The target was lysozyme.

Target sequence: MDITLFDVLKLEEGYREKVYRCSEGYPTIGIGTKIGPKDAPLSNYTFKVSQRVAKVMLDDEVVDIIGRLNGTPWYHSLDESRQLIIQSMCYQMGVDGVLKFRKMIDALSRGHWDEAASQALDSLWARQTPKRANRHAEVLRSGDLNAVYEGLLL

Starting binder sequence: MEVDLSGLSDAEEAAALIAVLDELIADPDITLADLEEFPRNYGGRGEGNPDYMDKLDEYWEAYDAVKARQ

Predicted starting complex, target first:
Amino acid sequence: MDITLFDVLKLEEGYREKVYRCSEGYPTIGIGTKIGPKDAPLSNYTFKVSQRVAKVMLDDEVVDIIGRLNGTPWYHSLDESRQLIIQSMCYQMGVDGVLKFRKMIDALSRGHWDEAASQALDSLWARQTPKRANRHAEVLRSGDLNAVYEGLLL
Amino acid sequence: MEVDLSGLSDAEEAAALIAVLDELIADPDITLADLEEFPRNYGGRGEGNPDYMDKLDEYWEAYDAVKARQ
């Protein structure tokens, strides 16, 4: 089974056709797409998005993420499974947020997978979303996306 | 209320978080400070689970109601 970034993000973010507030209070729609400032009244957002539209919105964000990562040799040296995890982290916290994981990035650039996983988990991100962070870190450690996600997607 | 989430599956964790939110929402004397402890203690752990996200909507409705009173 070929697991895509869409599959992973739909699992981790969920899908909602109407606007909602995420745990941080941001108006959000579709597959984790933030569409307004914190605490904005939800009545401002009366539209719905189908799963097809939500996927297009997700894909557009991923194009931007990949464009930002194209200038980084450490990212391009990674296998597809680890690249997918970096893209997923960027979707959750932004490219700039992921680029602050300097020890993780250094470990990734050297192929030190156990250290990369440990450094990813040594973070506020891991404290706030520990099960998601542990799933991602295990892929960084093993390089085996299917072993971690296949059972959750069935 | 604080709950031990260690060892729980994703589904069990979502159910436990839903129970925490139910107690917060049901408390007529709840303050904004009490409500704000939920994201501080639990972050985004339940995100992705549809039942949890439905309950989170109820949490935000309660939060807005309390904020309007205080």
């Amino acid at each position: 089974m070929d697991i895509t970034l869409f599959d992973v993000l739909k699992l981790e973010e969920g899908y909602r056709e109407k606007v909602y507030r995420c745990s941080e209070g941001y108006p959000t729609i579709g597959i984790g797409t933030k569409i307004g400032p914190k605490d904005a009244p939800l009545s401002n957002y009366t539209f719905k998005v189908s799963q097809r539209v939500a996927k297009v919105m997700l894909d557009d964000e991923v194009v931007d993420i990949i464009g930002r990562l194209n200038g980084t040799p450490w990212y391009h040296s990674l296998d597809e499974s680890r690249q997918l995890i970096i893209q997923s982290m960027c979707y959750q916290m932004g490219v700039d947020g992921v680029l602050k994981f300097r020890k993780m990035i250094d470990a990734l650039s050297r192929g030190h997978w156990d250290e990369a996983a440990s450094q990813a988990l040594d973070s506020l991100w891991a404290r706030q979303t520990p099960k998601r962070a542990n799933r991602h870190a295990e892929v960084l450690r093993s390089g085996d996306l299917n072993a971690v996600y296949e059972g959750l997607l069935l | 209320m604080e709950v031990d989430l260690s060892g729980l599956s994703d589904a069990e964790e979502a159910a436990a978080l839903i129970a925490v939110l139910d107690e917060l929402i049901a408390d007529p004397d709840i303050t904004l400070a009490d409500l704000e402890e939920f994201p501080r203690n639990y972050g985004g752990r339940g995100e992705g689970n549809p039942d949890y996200m439905d309950k989170l909507d109820e949490y935000w409705e309660a939060y807005d109601a309390v904020k309007a009173r205080q």

Every structure and every effect on binding described here was a computational prediction, not a measurement.

Predicted binding fell in round 1, with leucine in place of the binder's Ile18, tyrosine in place of Arg45 and isoleucine in place of Leu56. In helix 2, Arg45 had packed against target Pro130, whereas tyrosine packed against and hydrogen-bonded to target Arg135. In helix 3, position 56 gave up target Cys22, and position 18 in helix 1 had no steady contact either way. The binder shifted, its Arg40 reaching target Ser23 while its Asp10 and Asp54 lost salt bridges to target Arg135 and Arg16. Those losses may have outweighed the gains.

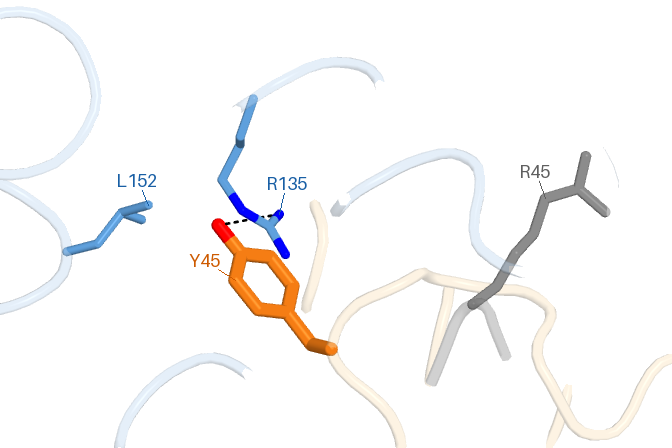
Tyrosine in place of Arg45 with target Arg135 and Leu152, the old binder overlaid on the new pose (old side chain gray, new orange, target blue). Throughout, dashed lines are the polar contacts of just the one model drawn; a bond that most other predictions lack is treated as absent in the text.

Round 2 concerned lysine in place of Asn41, glutamine in place of Glu47 and arginine in place of Tyr63, and modelled binding improved. The binder's loop residue Glu47 had hydrogen-bonded to target Ser23 but lay near the like charge of target Glu13. Neutral glutamine packed against that glutamate and hydrogen-bonded to its backbone and to target Tyr20, plausibly relieving repulsion. Arg63 in helix 3 formed a salt bridge with target Asp39, though close to the positive target Arg21, and Lys41 made no steady contact. All three changes entered the running best, their separate contributions unresolved.

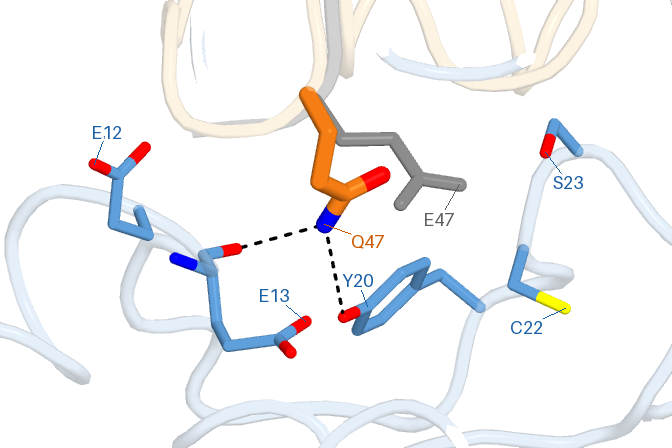
Glutamine in place of Glu47, with target Glu12, Glu13, Tyr20, Cys22 and Ser23.

Round 3 evaluated glutamine in place of both Arg45 and Met53. This binder was predicted to bind more weakly than the running best. Arg45 had rested on target Pro130 and hydrogen-bonded to the backbone of target Arg127, but the shorter glutamine only grazed target Thr129. Gln53 in helix 3 kept methionine's packing on target Arg16 and Tyr20 and added a hydrogen bond to the target Arg21 backbone, so position 45 seemed the likelier liability.

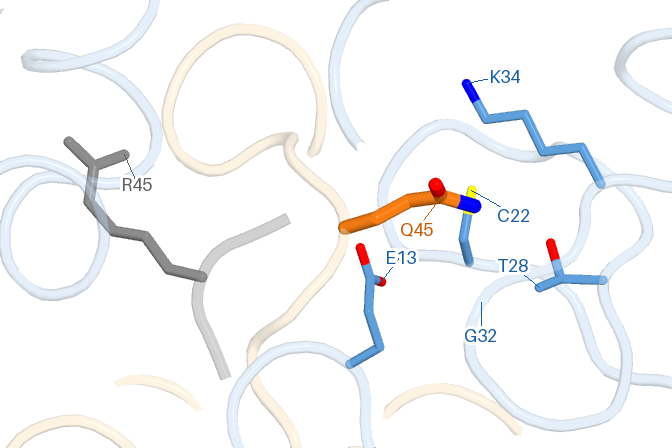
Glutamine in place of Arg45 with target Glu13, Cys22, Thr28, Gly32 and Lys34, the old binder overlaid on the new pose.

Computed binding dropped sharply in round 4, with tyrosine in place of both the binder's Glu13 and Trp60. The glutamate, in helix 1, had packed against target Lys131. Trp60 in helix 3 had covered target Arg21, Ser23 and Gly25 and hydrogen-bonded to the backbone of target Arg21 and Cys22. The variant could not be placed reliably, so the loss of the negative charge or of the broad indole ring remained only possible causes.

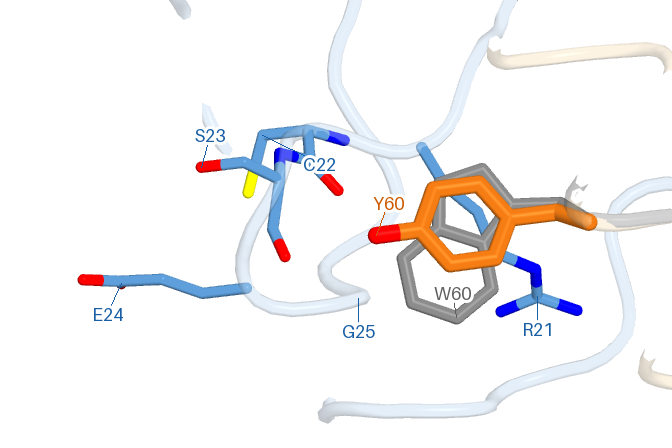
Tyrosine in place of Trp60 with target Arg21 to Gly25, the variant overlaid on the earlier pose.

Round 5 concerned leucine in place of Gly43, phenylalanine in place of Tyr52 and glutamate in place of Asp54, and predicted binding worsened greatly. Leu43 in helix 2 packed on target Ser23, which glycine had only brushed, but the binder's Gly44 and Arg45 lost hydrogen bonds to the backbone of target Gln128 and Arg127. In helix 3, position 52 stayed out of steady contact, and Glu54 lost aspartate's salt bridge to target Arg16. Keeping the charge was apparently insufficient with a longer side chain.

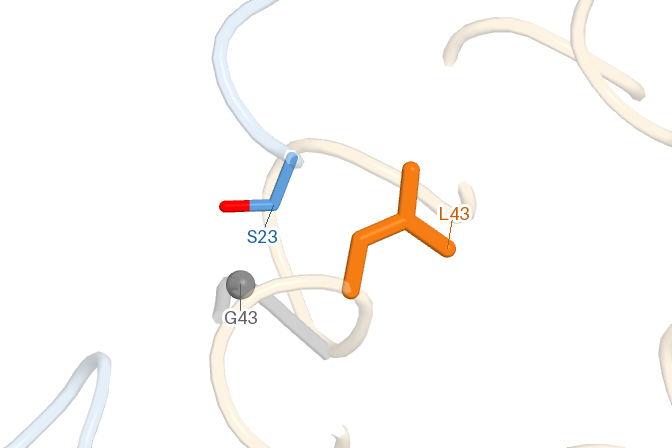
Leucine in place of Gly43 with target Ser23, the old binder overlaid on the new pose.

Round 6 evaluated alanine in place of Val20, glutamine in place of Pro39 and methionine in place of Leu56. This binder was expected to bind about as strongly as the running best, which was retained. Gln39 in helix 2 hydrogen-bonded to the backbone of target Ser23, which proline's side chain could not do. Met56 lost leucine's faint contacts, and position 20 in helix 1 had no steady ones. Losses elsewhere, including the salt bridge from binder Arg63 to target Asp39, may have offset the new bond.

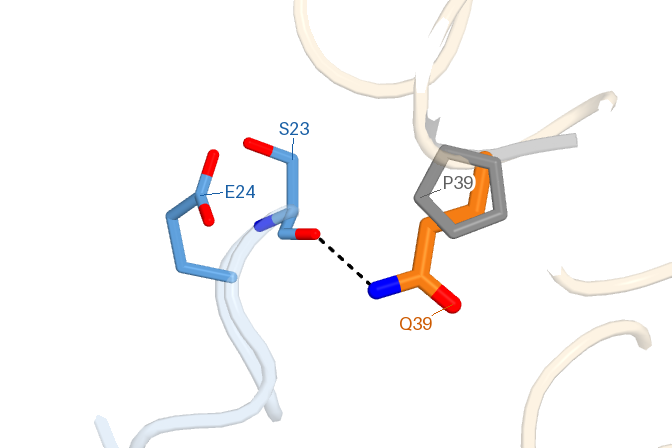
Glutamine in place of Pro39, with target Ser23 and Glu24.

Modelled binding fell steeply in round 7, with leucine in place of both Ile25 and Gly43 and methionine in place of Leu56. Leu43 packed on target Ser23 and Gln128, while Leu25 in helix 1 and Met56 made no steady contact. The binder's Gly44, Arg45 and Trp60 each lost a hydrogen bond to the target backbone. The cost could not be assigned to any one change.

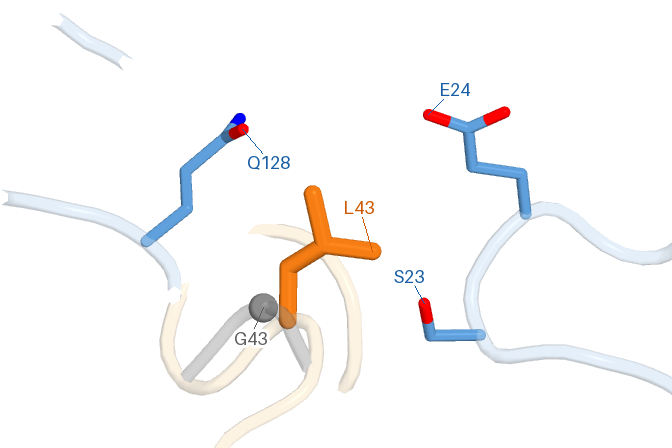
Leucine in place of Gly43, with target Ser23, Glu24 and Gln128.

Round 8 concerned alanine in place of Asp10 and aspartate in place of Met53, and computed binding was much poorer. Asp10 in helix 1 had packed on target Lys131 and formed a salt bridge with target Arg135, a bond impossible for alanine. Short, charged aspartate was probably a poor substitute for methionine against target Arg16 and Tyr20. No dependable pose emerged to test either explanation.

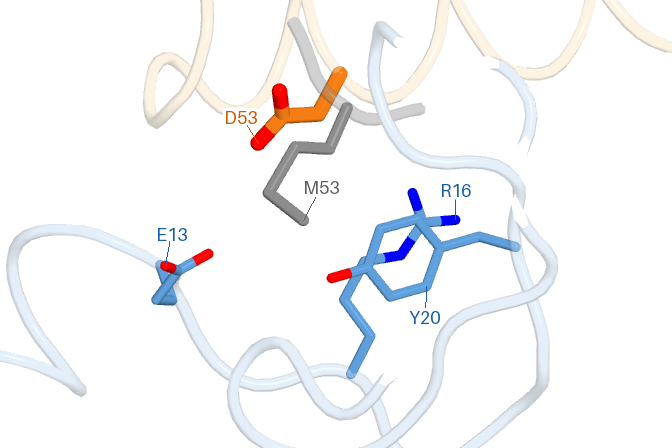
Aspartate in place of Met53, with target Glu13, Arg16 and Tyr20.

Round 9 evaluated leucine in place of Ile25, glutamine in place of Pro39 and proline in place of Gly46. This binder was predicted to bind far more weakly than the running best. Gln39 again reached the target Ser23 backbone, while positions 25 and 46 had no steady contact. Nearby, the binder's Gly44, Arg45 and Gln47 lost bonds to the target backbone, although Gln47 gained one to target Arg132. Proline may have distorted helix 2, but Leu25, shared with round 7, was also suspect.

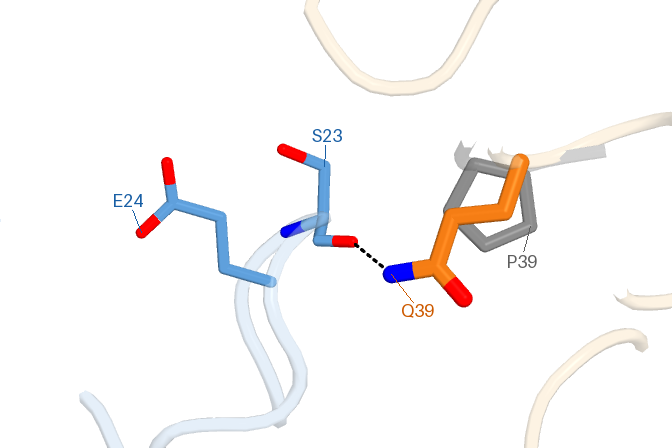
Glutamine in place of Pro39, with target Ser23 and Glu24.

Expected binding was greatly reduced in round 10, with tryptophan in place of Arg45 and glutamate in place of Asp54. Tryptophan kept the packing on target Pro130 but not the hydrogen bond to target Arg127, and binder Gln47 lost its bond to the target Glu13 backbone. As in round 5, Glu54 failed to pair with target Arg16, reinforcing the inference that aspartate's length suited this site.

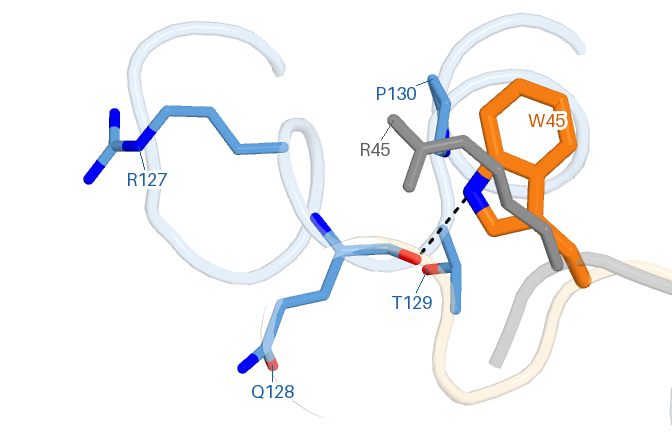
Tryptophan in place of Arg45, with target Arg127 to Pro130.

Round 11 concerned glutamine in place of Pro39 and methionine in place of Leu56, and predicted binding improved. Gln39 hydrogen-bonded to the target Ser23 backbone, Met56 had no steady contact, and the binder's Gly44, Arg45 and Trp60 lost bonds to the target backbone, so the contacts explained the gain poorly. Both changes joined the running best. Round 6 had differed only by its Ala20, suggesting that Val20 helped indirectly, perhaps by supporting the binder's fold.

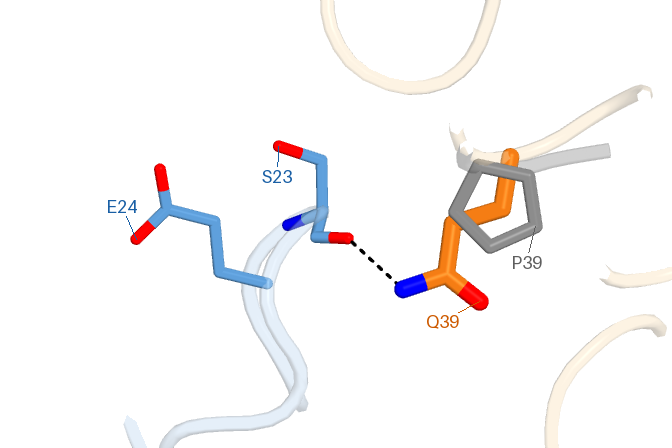
Glutamine in place of Pro39, with target Ser23 and Glu24.

Round 12 evaluated lysine in place of the binder's Glu13, aspartate in place of Met53 and tyrosine in place of Trp60. This binder was modelled as binding far more weakly than the running best and had no trustworthy pose. The glutamate had by now formed a salt bridge with target Lys131, which lysine would be expected to repel. The other changes, both seen in earlier large declines, shrank side chains that had packed on target Arg16 and Tyr20 and on target Arg21 and Gly25.

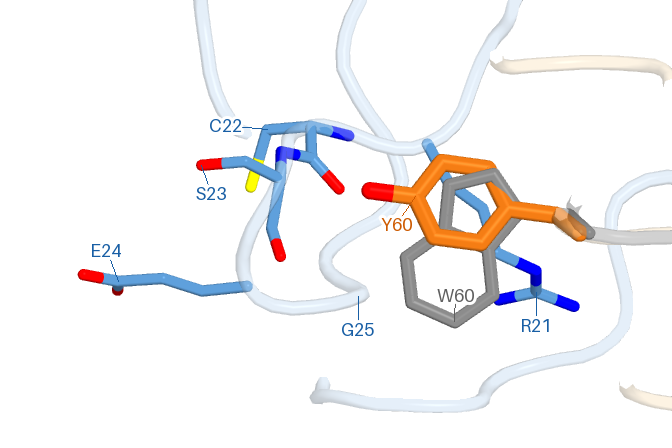
Tyrosine in place of Trp60 with target Arg21 to Gly25, the variant overlaid on the earlier pose.

Computed binding declined markedly in round 13, with phenylalanine in place of Leu8 and methionine in place of the binder's Glu13. Loop position 8 kept its hydrogen bond to target Lys131, made through the binder's backbone. Methionine still packed on that lysine but could not form the salt bridge. This pointed to a need for negative charge, although a cost from the bulkier Phe8 was not excluded.

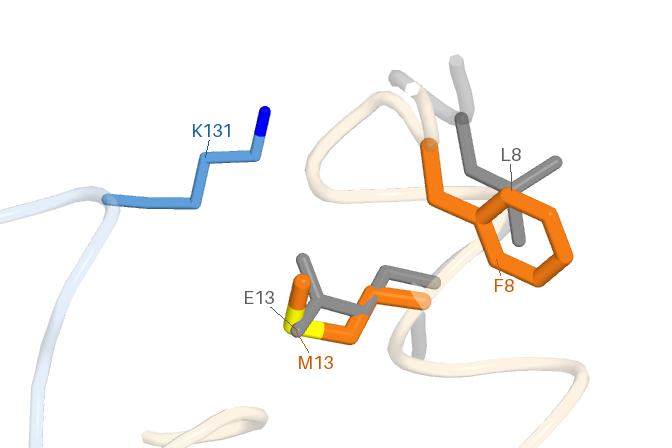
Methionine in place of binder Glu13 and phenylalanine in place of Leu8, with target Lys131.

Round 14 concerned proline in place of Gln39 and valine in place of Gly48, and expected binding worsened greatly. Restoring proline removed the hydrogen bond to target Ser23. Loop residue Gly48 had skimmed target Leu11 to Gly14, and valine packed on Gly14. The binder's Gln47 moved its hydrogen bond from the backbone of target Glu13 to that of Glu12, and its Asp10 traded target Arg135 for Lys131. A branched side chain may have crowded this close approach.

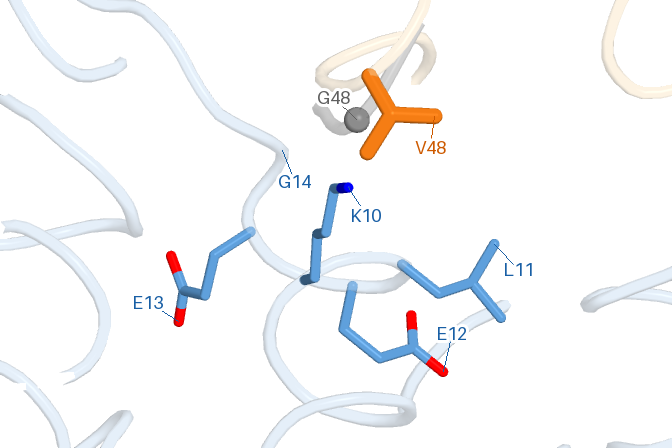
Valine in place of Gly48, with target Lys10 to Gly14.

Round 15 evaluated serine in place of Gln47, asparagine in place of Asp54 and glutamate in place of Trp60. This binder was predicted to bind far more weakly than the running best. Serine only grazed target Glu13, which glutamine had engaged, and Asn54 reduced the salt bridge with target Arg16 to a hydrogen bond. Glu60 gained a salt bridge to target Arg21 and packing on target Leu42 but left target Gly25. The new ion pair evidently did not repay the combined losses.

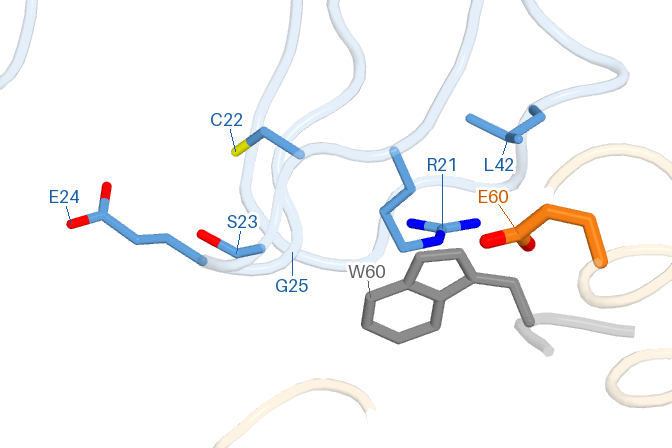
Glutamate in place of Trp60, with target Arg21 to Gly25 and Leu42.

Modelled binding fell heavily in round 16, with glutamate in place of Leu8 and lysine in place of Gly48. No credible pose was obtained. Leu8 had bonded to target Lys131 through its backbone, so the contacts gave no reason for a side-chain preference there. Lysine, like valine before it, may have been too large where Gly48 lay against target Leu11 to Gly14.

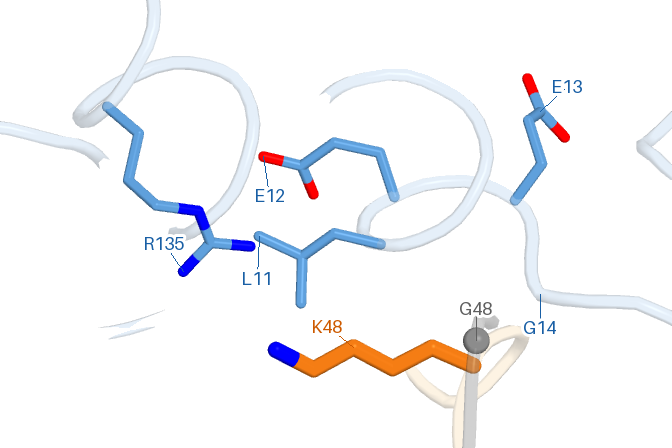
Lysine in place of Gly48, with target Leu11 to Gly14 and Arg135.

Round 17 concerned arginine in place of Gln39, aspartate in place of Arg40 and lysine in place of Gln47, and predicted binding held roughly level. Arg39 kept the hydrogen bond to the target Ser23 backbone and added packing, while position 40 in helix 2 had no steady contact. Lys47 exchanged glutamine's backbone bond for a salt bridge with target Glu13 but approached the like charge of target Arg132, so attraction and repulsion may have cancelled. The running best was unchanged.

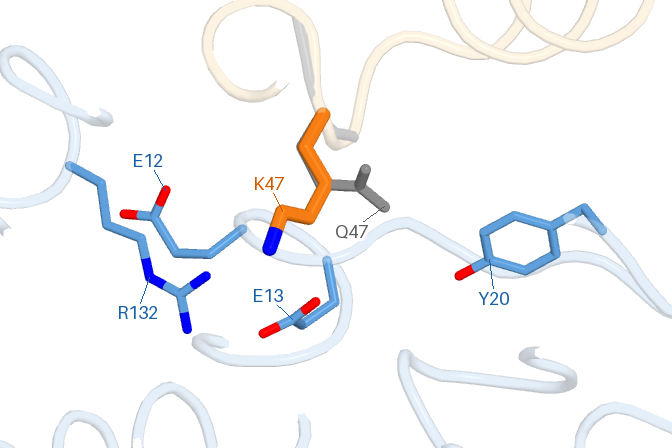
Lysine in place of Gln47, with target Glu12, Glu13, Tyr20 and Arg132.

Round 18 evaluated threonine in place of the binder's Glu13 and phenylalanine in place of Met53. This binder was computed to bind far more weakly than the running best and could not be positioned with confidence. Threonine lacked the charge that had paired with target Lys131, and a rigid ring may have fitted target Arg16 and Tyr20 less well than flexible methionine.

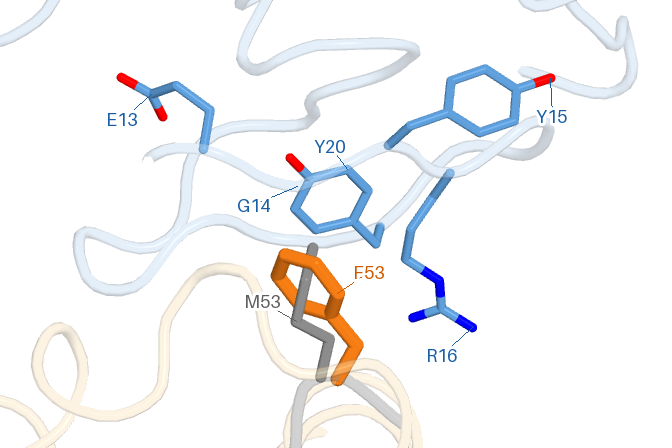
Phenylalanine in place of Met53, with target Glu13 to Arg16 and Tyr20.

Predicted binding rose in round 19, with isoleucine in place of Leu21 and leucine in place of Gly43. Position 21 in helix 1 had no steady contact, and Leu43 packed on target Ser23, which glycine had only brushed. The binder's Arg40, Arg45 and Gln47 gained hydrogen bonds to target Gln128, Arg127 and Tyr20, respectively. Leu43 had accompanied large declines in rounds 5 and 7, so its effect probably depended on context, which now included Gln39 and Ile21. Both changes were kept.

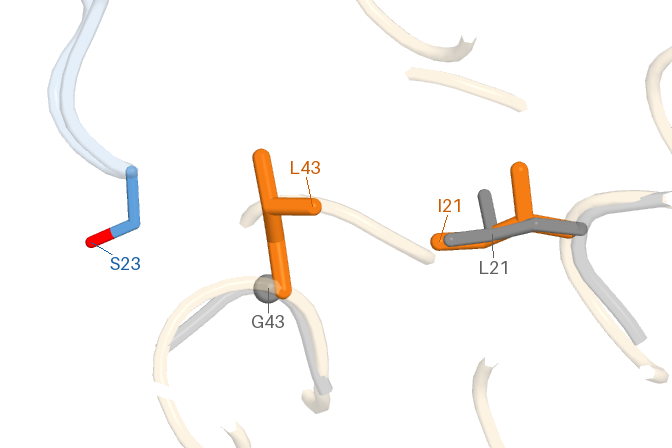
Leucine in place of Gly43 and isoleucine in place of Leu21, with target Ser23.

The round 19 binder was the best overall, with a confidently modelled interface and far better predicted binding than the start. It carried Ile21, Gln39, Lys41, Leu43, Gln47, Met56 and Arg63, and Met56 now packed on target Cys22 and Ser23.

Final binder sequence: MEVDLSGLSDAEEAAALIAVIDELIADPDITLADLEEFQRKYLGRGQGNPDYMDKMDEYWEARDAVKARQ

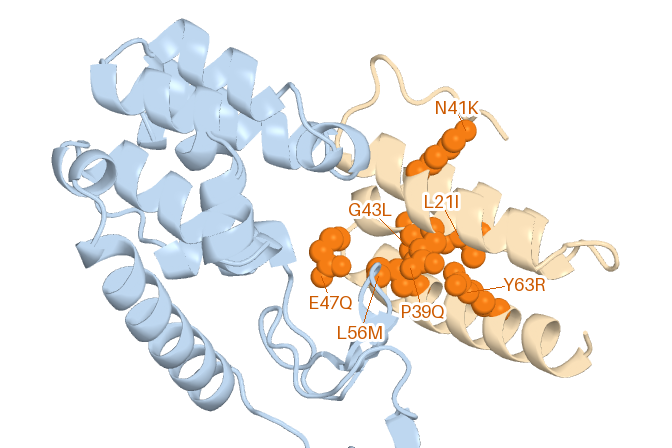
The whole final complex, with the target pale blue, the binder pale orange and side chains differing from the start as orange spheres.

Although changes were never tested singly, the predictions favored acidic binder residues facing the target's basic ones: Asp10 at Arg135, Glu13 at Lys131, and Asp54 and Asp57 at Arg16. They favored flexible Met53 on target Arg16 and Tyr20, broad Trp60 across target Arg21 to Gly25, and long Arg45 on target Pro130. Beside target Ser23 they favored a hydrogen-bond donor at binder position 39 and, in the final context, Leu43 and Met56. Near target Glu13 they favored a long, non-acidic polar residue at binder position 47, with glutamine retained and lysine apparently tolerated, followed by glycine at 48.

They weighed against removing the binder's negative charges at 10, 13 and 54, lengthening Asp54, adding bulk at 48, and replacing Leu8, Arg45, Met53 or Trp60 with the residues tried. Changes at binder positions without steady target contact, such as Val20 and Ile25, could not be assumed harmless.